Researcher: The target is the plant large subunit ribosomal protein L33, from Pentapetalae, or possibly one domain of it. The site spans strands and loops, and the binder is an antibody Fv.

Target sequence: MINVLKMGEKKKAGAMLVRLVSAAGTGFFYVVKKTKRLHSNNIKLEFRKYDPRVNRHVLFTEAKMK

Starting design: VH: QVQLVQSGAEVKKPGASVKVSCKASGYTFTDYILNWVRQATGQGLEWMGWINPENGNTGYAQKFQGRVTMTRNTSISTAYMELSSLRSEDTAVYYCARELKDPSSYALIYWGQGTTVTVSS VL: QSVLTQPPSVSAAPGQKVTISCSGSSSIFEVLDVSWYQQLPGTAPKLLIYDNDDRPSGIPDRFSGSKSGTSATLGITGLQTGDEADYYCGTTDVDNGLKVVFGGGTKLTVL

A model of the two together, with the target as the first chain:
């Protein structure tokens, strides 16, 4: 019988920083933490957040790495 | 062909205000963010703030909050920076500069010629 | 933290290569893009490099940029006496990208 506690060994994943860039094209961005697990699974972050350059909430998406 | 032409030198006394203009040509004025940057003699560049000419929204460096006002007149493609309660340490060359749009909107690609503001007692 | 550190001066002979460093005080700098500006005596700054390593049209390829970790580097090869200037790095301030931050500047002397 495999012990379920073996899966709990992943309780702390490494984190990395990424930029979330405004869909309004203003150049405004946020820096947020992203788990390395999400990154390795190729999951891109997106959130609706305030862009002060246009004074509205818009979609922010994870920038491509350069 | 993109140009930013600034108003002429100013001499002011402490406590006064100054308003520097920046007239843009060669591009669609409302499509790009403008920044104001100053430089005291022999010193580095100091960012003051940005204005979005499309809507008039601004963001100011904390050091200038409460003393600086950035405005624009879209009909003549002109931005303005007004600094109040002038002190001798405000003596500097004041620049307007336009951001690149994509891939980096905060890199400052086009610069005005600068406006010397001298504050002396 | 919103501090960009540059050496106050560098020097090299005509024809040689020089590098100018720009170090961010915060790990956030790792994900920020760096620009470089040249300021010739008595003139407005001029954009040399944006997005860490891209050159605007008209900037010769002897100017190059790179970034690794919390440090960015401007490289200048084939130095000319006309390259004597102050050089500034710049980025957007940490966290929310709300403000522009400049390094303190590096004076390049060509000897």
């Amino acid at each position: 019988m495999i012990n379920v506690l073996k899966m709990g060994e992943k309780k702390k994943a490494g984190a990395m920083l990424v930029r979330l860039v405004s869909a309004a094209g203003t150049g405004f961005f946020y820096v947020v933490k992203k788990t390395k697990r999400l990154h390795s699974n190729n999951i891109k972050l997106e959130f609706r957040k305030y862009d002060p350059r246009v004074n509205r909430h818009v979609l922010f998406t994870e920038a491509k790495m350069k | 062909q993109v140009q930013l032409v600034q108003s002429g030198a100013e001499v002011k006394k402490p406590g006064a205000s100054v308003k520097v203009s920046c007239k843009a040509s060669g591009y669609t004025f409302t499509d790009y963010i403008l920044n104001w940057v100053r430089q005291a003699t022999g010193q580095g560049l100091e960012w003051m703030g940005w204005i979005n000419p499309e809507n008039g929204n601004t963001g100011y460096a904390q050091k200038f909050q409460g003393r600086v006002t950035m405005t624009r007149n879209t009909s003549i493609s002109t931005a303005y920076m007004e600094l109040s309660s002038l002190r001798s340490e405000d003596t500097a060359v004041y620049y307007c500069a336009r951001e690149l749009k994509d891939p980096s909107s905060y890199a400052l690609i086009y610069w005005g010629q600068g406006t010397t503001v001298t504050v002396s007692s | 933290q919103s501090v960009l550190t540059q050496p106050p001066s560098v020097s090299a002979a005509p024809g040689q290569k020089v590098t100018i460093s720009c170090s961010g005080s915060s790990s956030i700098f790792e994900v920020l893009d760096v620009s470089w500006y040249q300021q010739l005596p008595g003139t407005a700054p001029k954009l040399l490099i944006y997005d860490n390593d891209d050159r605007p049209s008209g900037i010769p390829d002897r100017f190059s940029g790179s970034k690794s970790g919390t440090s960015a580097t401007l490289g200048i090869t084939g130095l000319q006496t006309g390259d004597e200037a102050d050089y500034y790095c710049g980025t957007t301030d940490v966290d929310n990208g709300l403000k522009v931050v400049f390094g303190g500047g590096t004076k390049l002397t060509v000897l």

Modeller: All structures and outcomes here come from computation, with no affinity measured. H: and L: mark the binder's heavy and light chains, each numbered sequentially; target residues have no prefix. Each trial edits the parent sequence, the best design so far.

Researcher: What comes of leucine in place of H:Ile33, serine in place of H:Asn52, aspartate in place of H:Ser105 and lysine in place of L:Val31?

Modeller: Computed binding goes down sharply. Beforehand, H:Ile33 and H:Asn52 contact Arg53, while L:Val31 sits against the target's Leu17, Arg19 and Val31. Lysine may suit that greasy, positive patch poorly, but the variant cannot be placed reliably.

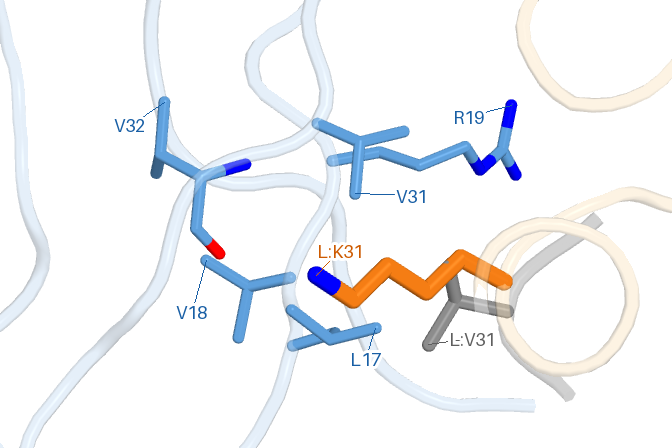
Lysine (orange) in place of L:Val31 (gray), overlaid on the parent pose, with target Leu17, Arg19 and Val31 in blue. In every panel, a dashed line is a polar contact in that particular model; a bond that most other predictions lack is treated as absent in the text.

Researcher: And valine in place of L:Thr92, in CDR-L3?

Modeller: The modelled interface improves, and this becomes the parent sequence. Both residues rest against Phe29. Exchanging a hydroxyl for a methyl preserves the shape and probably suits the nonpolar ring better.

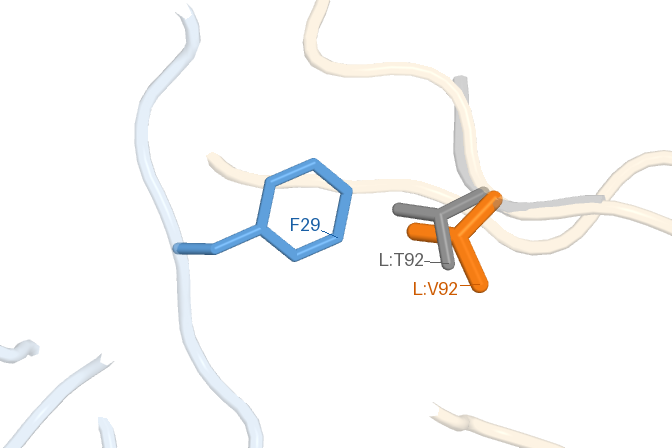
Valine in place of L:Thr92, beside Phe29.

Researcher: What about histidine in place of H:Asn52, serine in place of L:Asp53, isoleucine in place of L:Val94 and glycine in place of L:Leu98?

Modeller: Together they are expected to hurt badly. Histidine touches Arg53 without asparagine's hydrogen bond, Lys66 loses its salt bridges to L:Asp53 and L:Asp54, and glycine gives up most of the packing against Phe28 and Phe29. Isoleucine keeps valine's contacts, and H:Pro103 gains Thr26 and Gly27. No single edit can be blamed.

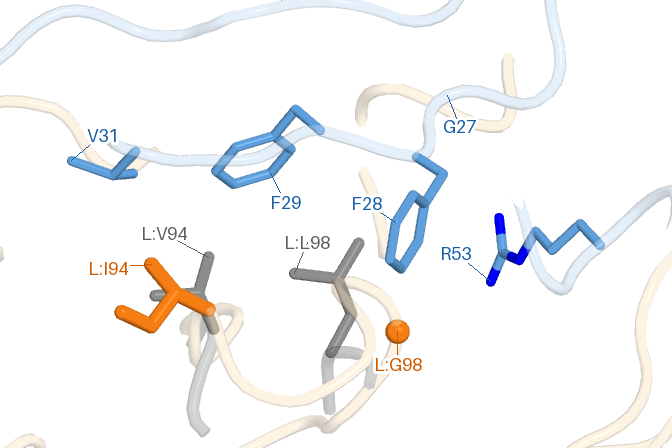
Isoleucine in place of L:Val94 and glycine in place of L:Leu98, near target Phe28, Phe29 and Val31.

Researcher: Tryptophan in place of L:Asp54, in CDR-L2?

Modeller: That is predicted to weaken binding greatly. Tryptophan finds no lasting partner, and both its position and L:Asp53 lose their salt bridges to Lys66. New contacts, including a bridge from L:Asp33 to Lys66, apparently cannot compensate.

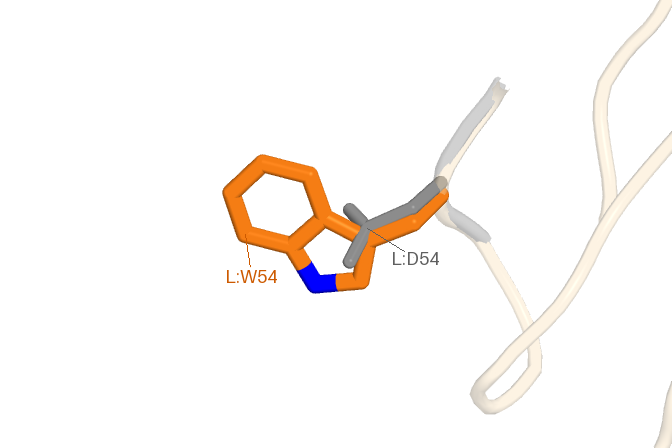
Tryptophan in place of L:Asp54, with the parent overlaid on the new pose and no target residue close enough to draw.

Researcher: How does threonine in place of L:Val31, in CDR-L1, fare?

Modeller: The modelled interface deteriorates. Threonine keeps Leu17 but loses the target's Val31, and its backbone no longer hydrogen-bonds to Arg19. A hydroxyl seems unwelcome in this nonpolar patch.

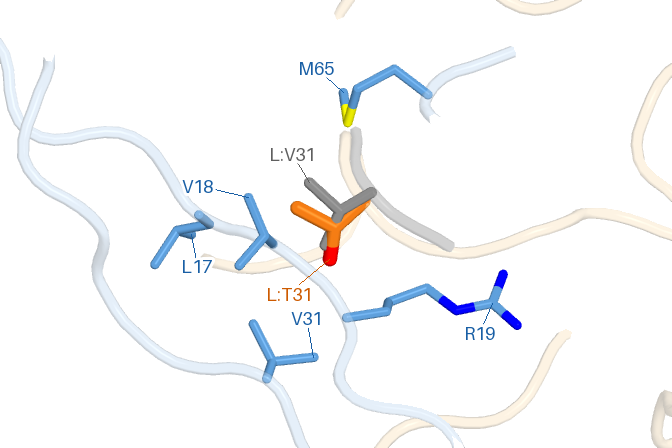
Threonine in place of L:Val31, with target Leu17, Arg19 and Val31.

Researcher: Lysine in place of L:Gly97, in CDR-L3?

Modeller: Computed binding goes down. Neither residue consistently touches the target, so contacts do not explain it. The loop may need glycine's flexibility.

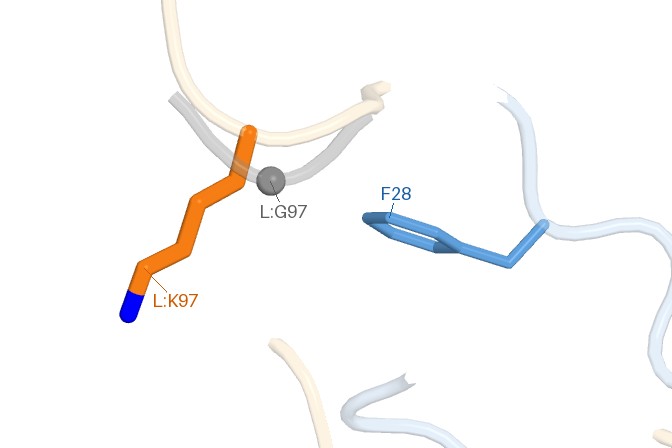
Lysine in place of L:Gly97, near Phe28.

Researcher: What about glutamate in place of H:Ser104, threonine in place of L:Val92, asparagine in place of L:Leu98 and serine in place of L:Lys99?

Modeller: Computed binding is about level, so the parent sequence stays. The glutamate's backbone hydrogen-bonds to Arg19, asparagine bonds to Phe29's backbone, and position L:99 stays out of contact. Threonine still meets Phe29, but undoing the earlier valine edit may offset any gains.

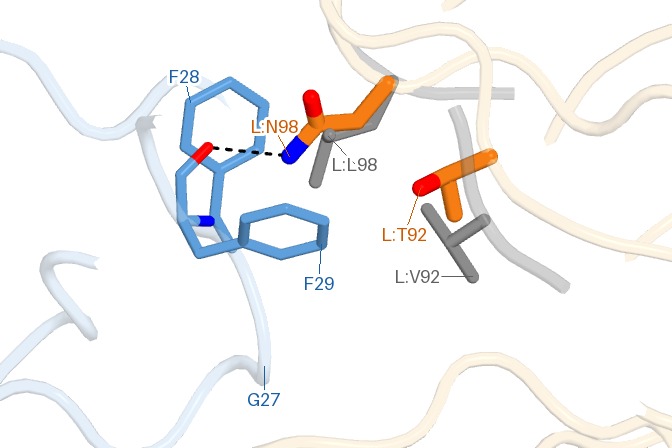
Asparagine in place of L:Leu98 and threonine in place of L:Val92, with Phe28 and Phe29.

Researcher: And glutamate in place of H:Trp50, tryptophan in place of both L:Val31 and L:Asn52, and valine in place of L:Leu98?

Modeller: The modelled interface deteriorates severely, leaving no trustworthy pose. Removing the ring that lies against Arg53, or crowding the Leu17 patch, could contribute.

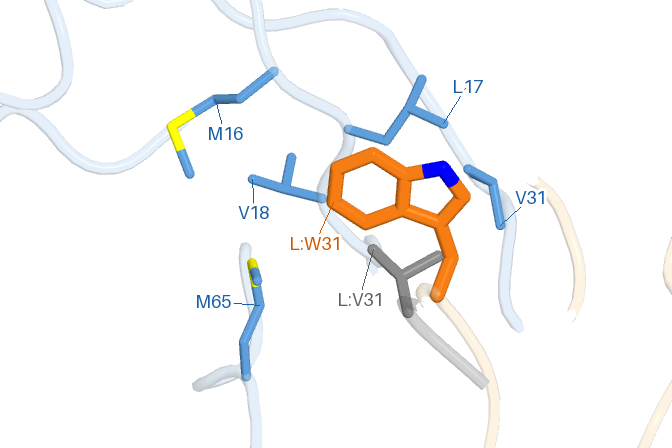
Tryptophan in place of L:Val31, overlaid on the parent pose near target Leu17, Val31 and Met65.

Researcher: Valine in place of H:Ile33, isoleucine in place of H:Pro103, arginine in place of H:Tyr106 and methionine in place of L:Leu32?

Modeller: This set is predicted to diminish binding greatly, and its placement is uncertain. In the parent sequence, H:Tyr106 in CDR-H3 contacts Gly27, Phe29 and Arg53. Arginine there might repel Arg53, though the other edits also alter contacting residues.

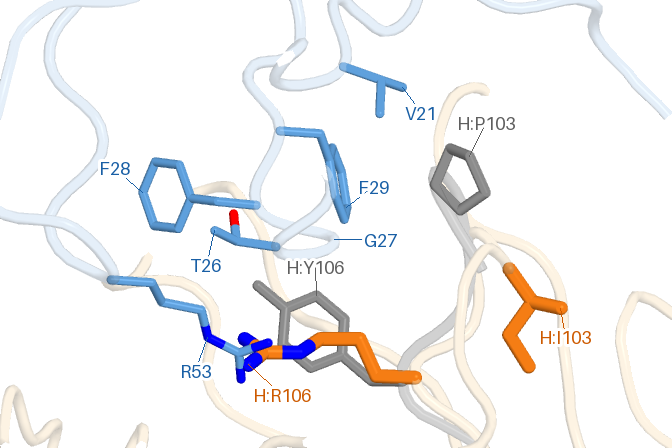
Arginine in place of H:Tyr106 and isoleucine in place of H:Pro103, overlaid on the parent pose near Val21, Phe29 and Arg53.

Researcher: What follows from leucine in place of H:Ile33, glutamine in place of H:Asp102, and methionine in place of both H:Asn55 and H:Pro103?

Modeller: Computed binding goes down steeply, with no dependable structure to inspect. Methionine's side chain cannot reproduce H:Asn55's hydrogen bond to Arg53's backbone, and losing the proline against Val21 may loosen CDR-H3.

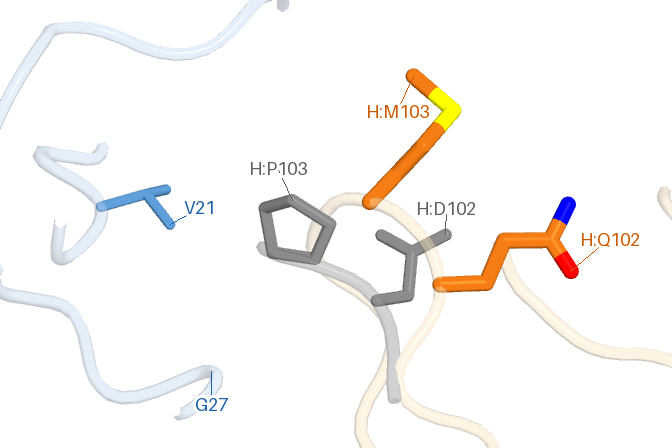
Methionine in place of H:Pro103 and glutamine in place of H:Asp102, overlaid on the parent pose near Val21 and Gly27.

Researcher: And asparagine in place of L:Leu98, alone?

Modeller: It is predicted to strengthen binding and joins the parent sequence. Asparagine keeps leucine's contacts with Phe28 and Phe29 while hydrogen-bonding to Phe29's backbone, the likely source of the gain. Elsewhere, H:Trp50 picks up Pro52, and L:Ile28 loses the target's Val31.

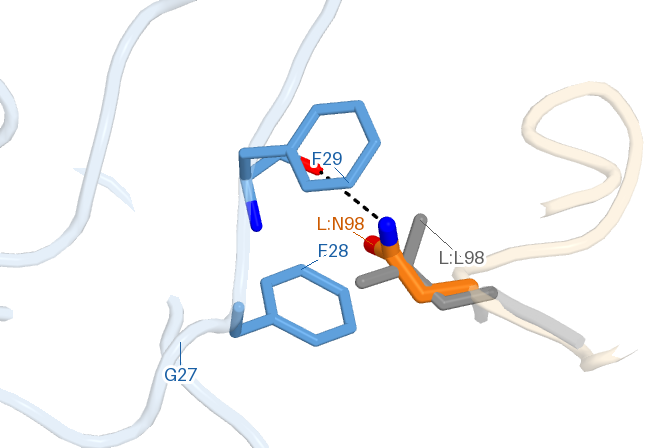
Asparagine in place of L:Leu98, with Gly27, Phe28 and Phe29.

Researcher: Glutamate in place of that L:Asn98?

Modeller: The modelled interface deteriorates markedly. The binder adopts a different pose, with glutamate meeting Lys36 and Arg37 instead of Phe28 and Phe29. Longer, charged and lacking an amide donor, it probably fits the old spot poorly.

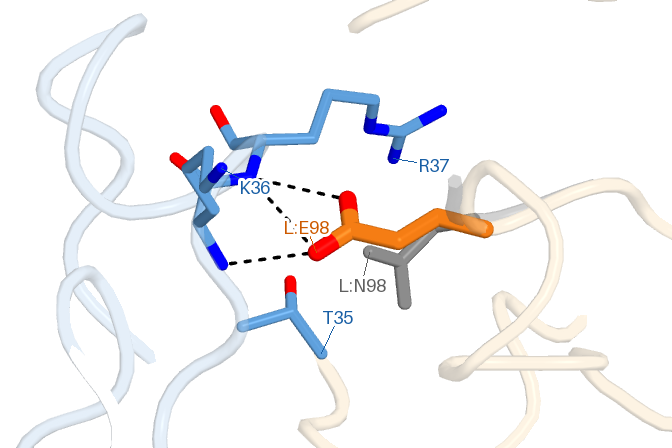
Glutamate in place of L:Asn98, with the parent overlaid on the new pose near Lys36 and Arg37.

Researcher: What about serine in place of both H:Asp102 and L:Lys99, proline in place of H:Ser105 and aspartate in place of L:Asn52?

Modeller: The combination is predicted to boost binding, and all four enter the parent sequence. Proline lies against Gly27 as serine does; the others make no persistent contact. L:Asp51 gains packing and a salt bridge with Lys66, while L:Val94 loses the target's Val31. That bridge or a stiffer CDR-H3 may help, but no edit is isolated.

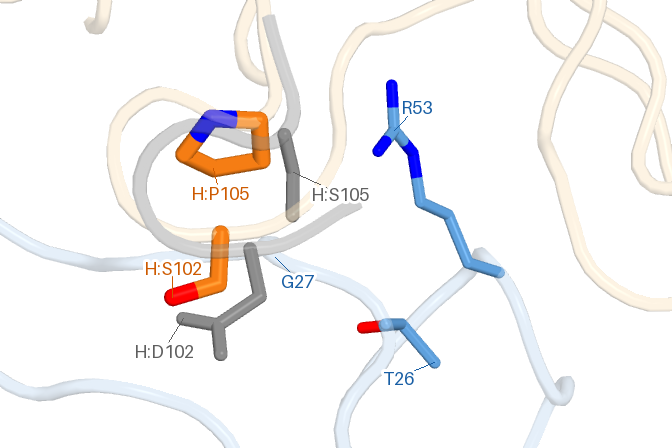
Proline in place of H:Ser105 and serine in place of H:Asp102, with Thr26, Gly27 and Arg53.

Researcher: Tyrosine in place of H:Asn52, in CDR-H2?

Modeller: Computed binding hardly moves, and the edit is not kept. Packing against Val54 replaces the hydrogen bond to Arg53's backbone, apparently an even trade.

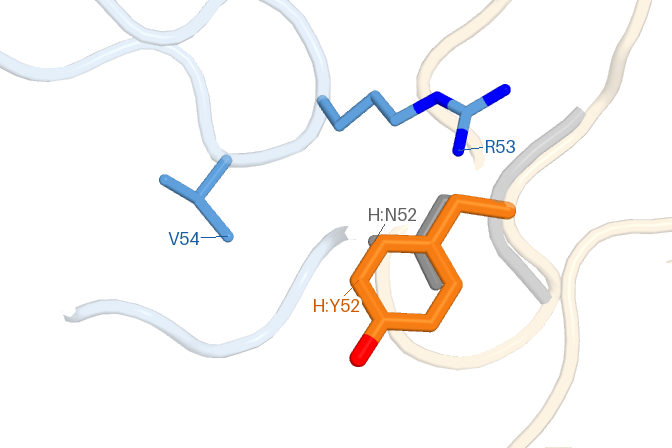
Tyrosine in place of H:Asn52, beside Arg53 and Val54.

Researcher: Glycine in place of L:Asp51, in CDR-L2?

Modeller: This is expected neither to help nor to hurt, so aspartate stays. Glycine only grazes Lys66, giving up the salt bridge, hydrogen bond and packing. The contacts leave this tolerance unexplained.

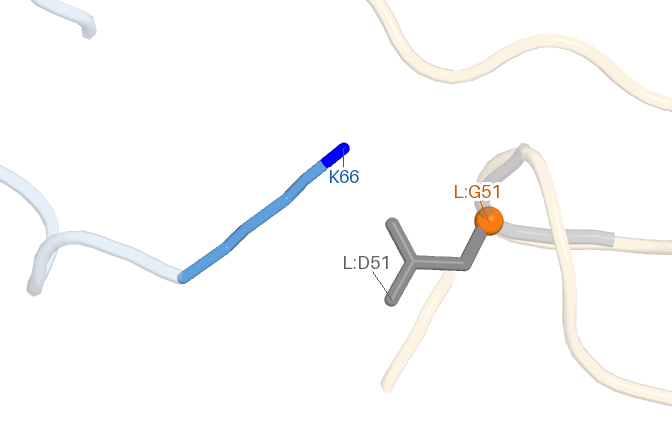
Glycine in place of L:Asp51, near Lys66.

Researcher: And tryptophan in place of H:Asn57, in CDR-H2?

Modeller: Predicted binding stays about the same, and the parent sequence stands. The ring leans on the target's Val54 and Asn55, perhaps making up for the lost packing and hydrogen bond with Arg53.

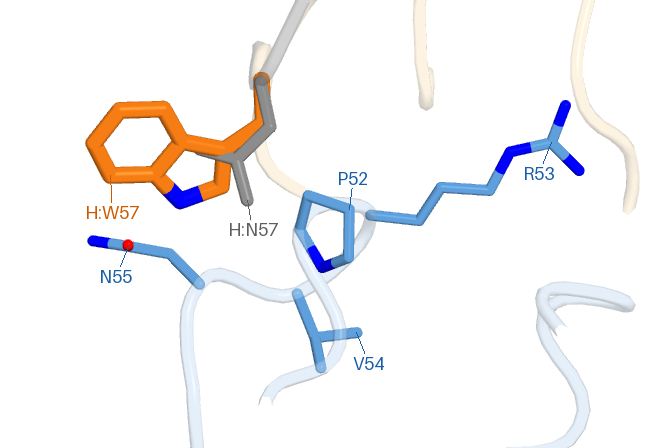
Tryptophan in place of H:Asn57, with target Arg53, Val54 and Asn55.

Researcher: Threonine in place of H:Asn55, asparagine in place of L:Asp53, and aspartate in place of both H:Asn57 and L:Gly97?

Modeller: These are expected to hurt greatly, and no reliable pose emerges. Disturbed hydrogen bonds to Arg53's backbone, a missing charge facing Lys66 and the replaced glycine are all plausible causes.

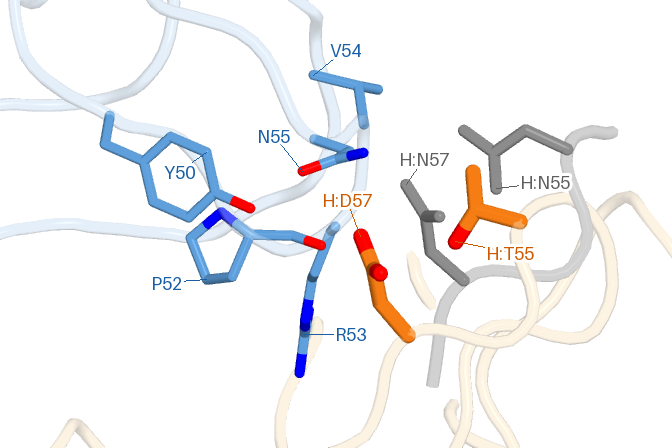
Aspartate in place of H:Asn57 and threonine in place of H:Asn55, overlaid on the parent pose near Pro52, Arg53 and Val54.

Researcher: What about glycine in place of L:Ser27, valine in place of L:Ile28, aspartate in place of L:Leu32 and histidine in place of L:Asn98?

Modeller: Computed binding goes down a long way. The first two positions still only brush Leu17, histidine retains asparagine's contacts, and L:Val94 regains the target's Val31. Aspartate largely loses leucine's packing against Phe29, making it a suspect, though an unproven one.

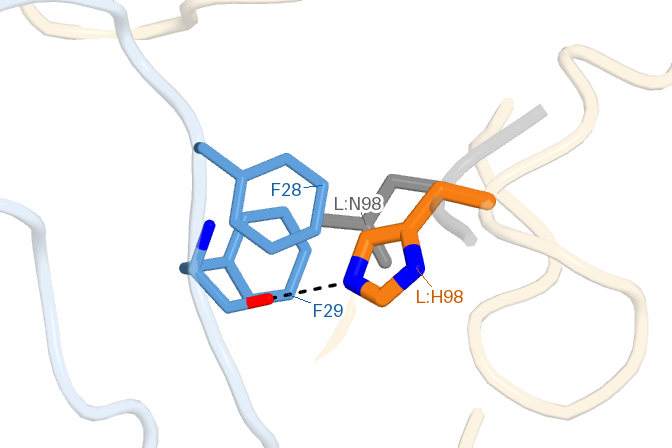
Histidine in place of L:Asn98, beside Phe28 and Phe29.

Researcher: Which design is best overall?

Modeller: The one carrying H:Ser102, H:Pro105, L:Asp52, L:Val92, L:Asn98 and L:Ser99. Its interface is confidently modelled, and its computed binding is far above the starting design's.

Final design: VH: QVQLVQSGAEVKKPGASVKVSCKASGYTFTDYILNWVRQATGQGLEWMGWINPENGNTGYAQKFQGRVTMTRNTSISTAYMELSSLRSEDTAVYYCARELKSPSPYALIYWGQGTTVTVSS VL: QSVLTQPPSVSAAPGQKVTISCSGSSSIFEVLDVSWYQQLPGTAPKLLIYDDDDRPSGIPDRFSGSKSGTSATLGITGLQTGDEADYYCGTVDVDNGNSVVFGGGTKLTVL

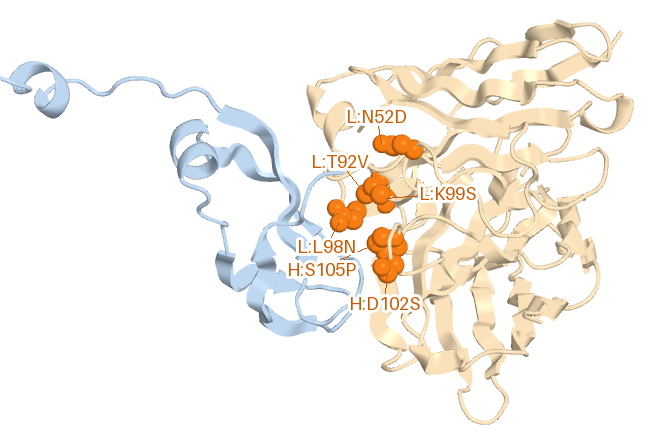
The whole final complex, with the target pale blue, the binder pale orange and side chains that differ from the start as orange spheres.

Researcher: So what does this target want from a binder?

Modeller: The predictions favor nonpolar or aromatic side chains around Phe29, supplied by L:Leu32, L:Val92, L:Val94 and H:Tyr106, with a neutral hydrogen-bonding group at L:Asn98 reaching its backbone. The Leu17 patch suits the compact, hydrophobic L:Val31.

They also favor acids facing the positive residues: H:Glu99 for Arg53, L:Asp33 for Arg19, and L:Asp53 and L:Asp54 for Lys66, where L:Asp51 appears dispensable. H:Ile33 and H:Trp50 flank Arg53, while H:Asn52, H:Asn55 and H:Asn57 bond to its backbone, although H:52 or H:57 tolerates an aromatic replacement.

The predictions argue against a polar side chain at L:31, tryptophan at L:54, lysine at L:97 and glutamate at L:98. Less certainly, they warn against changing several contacting residues at once.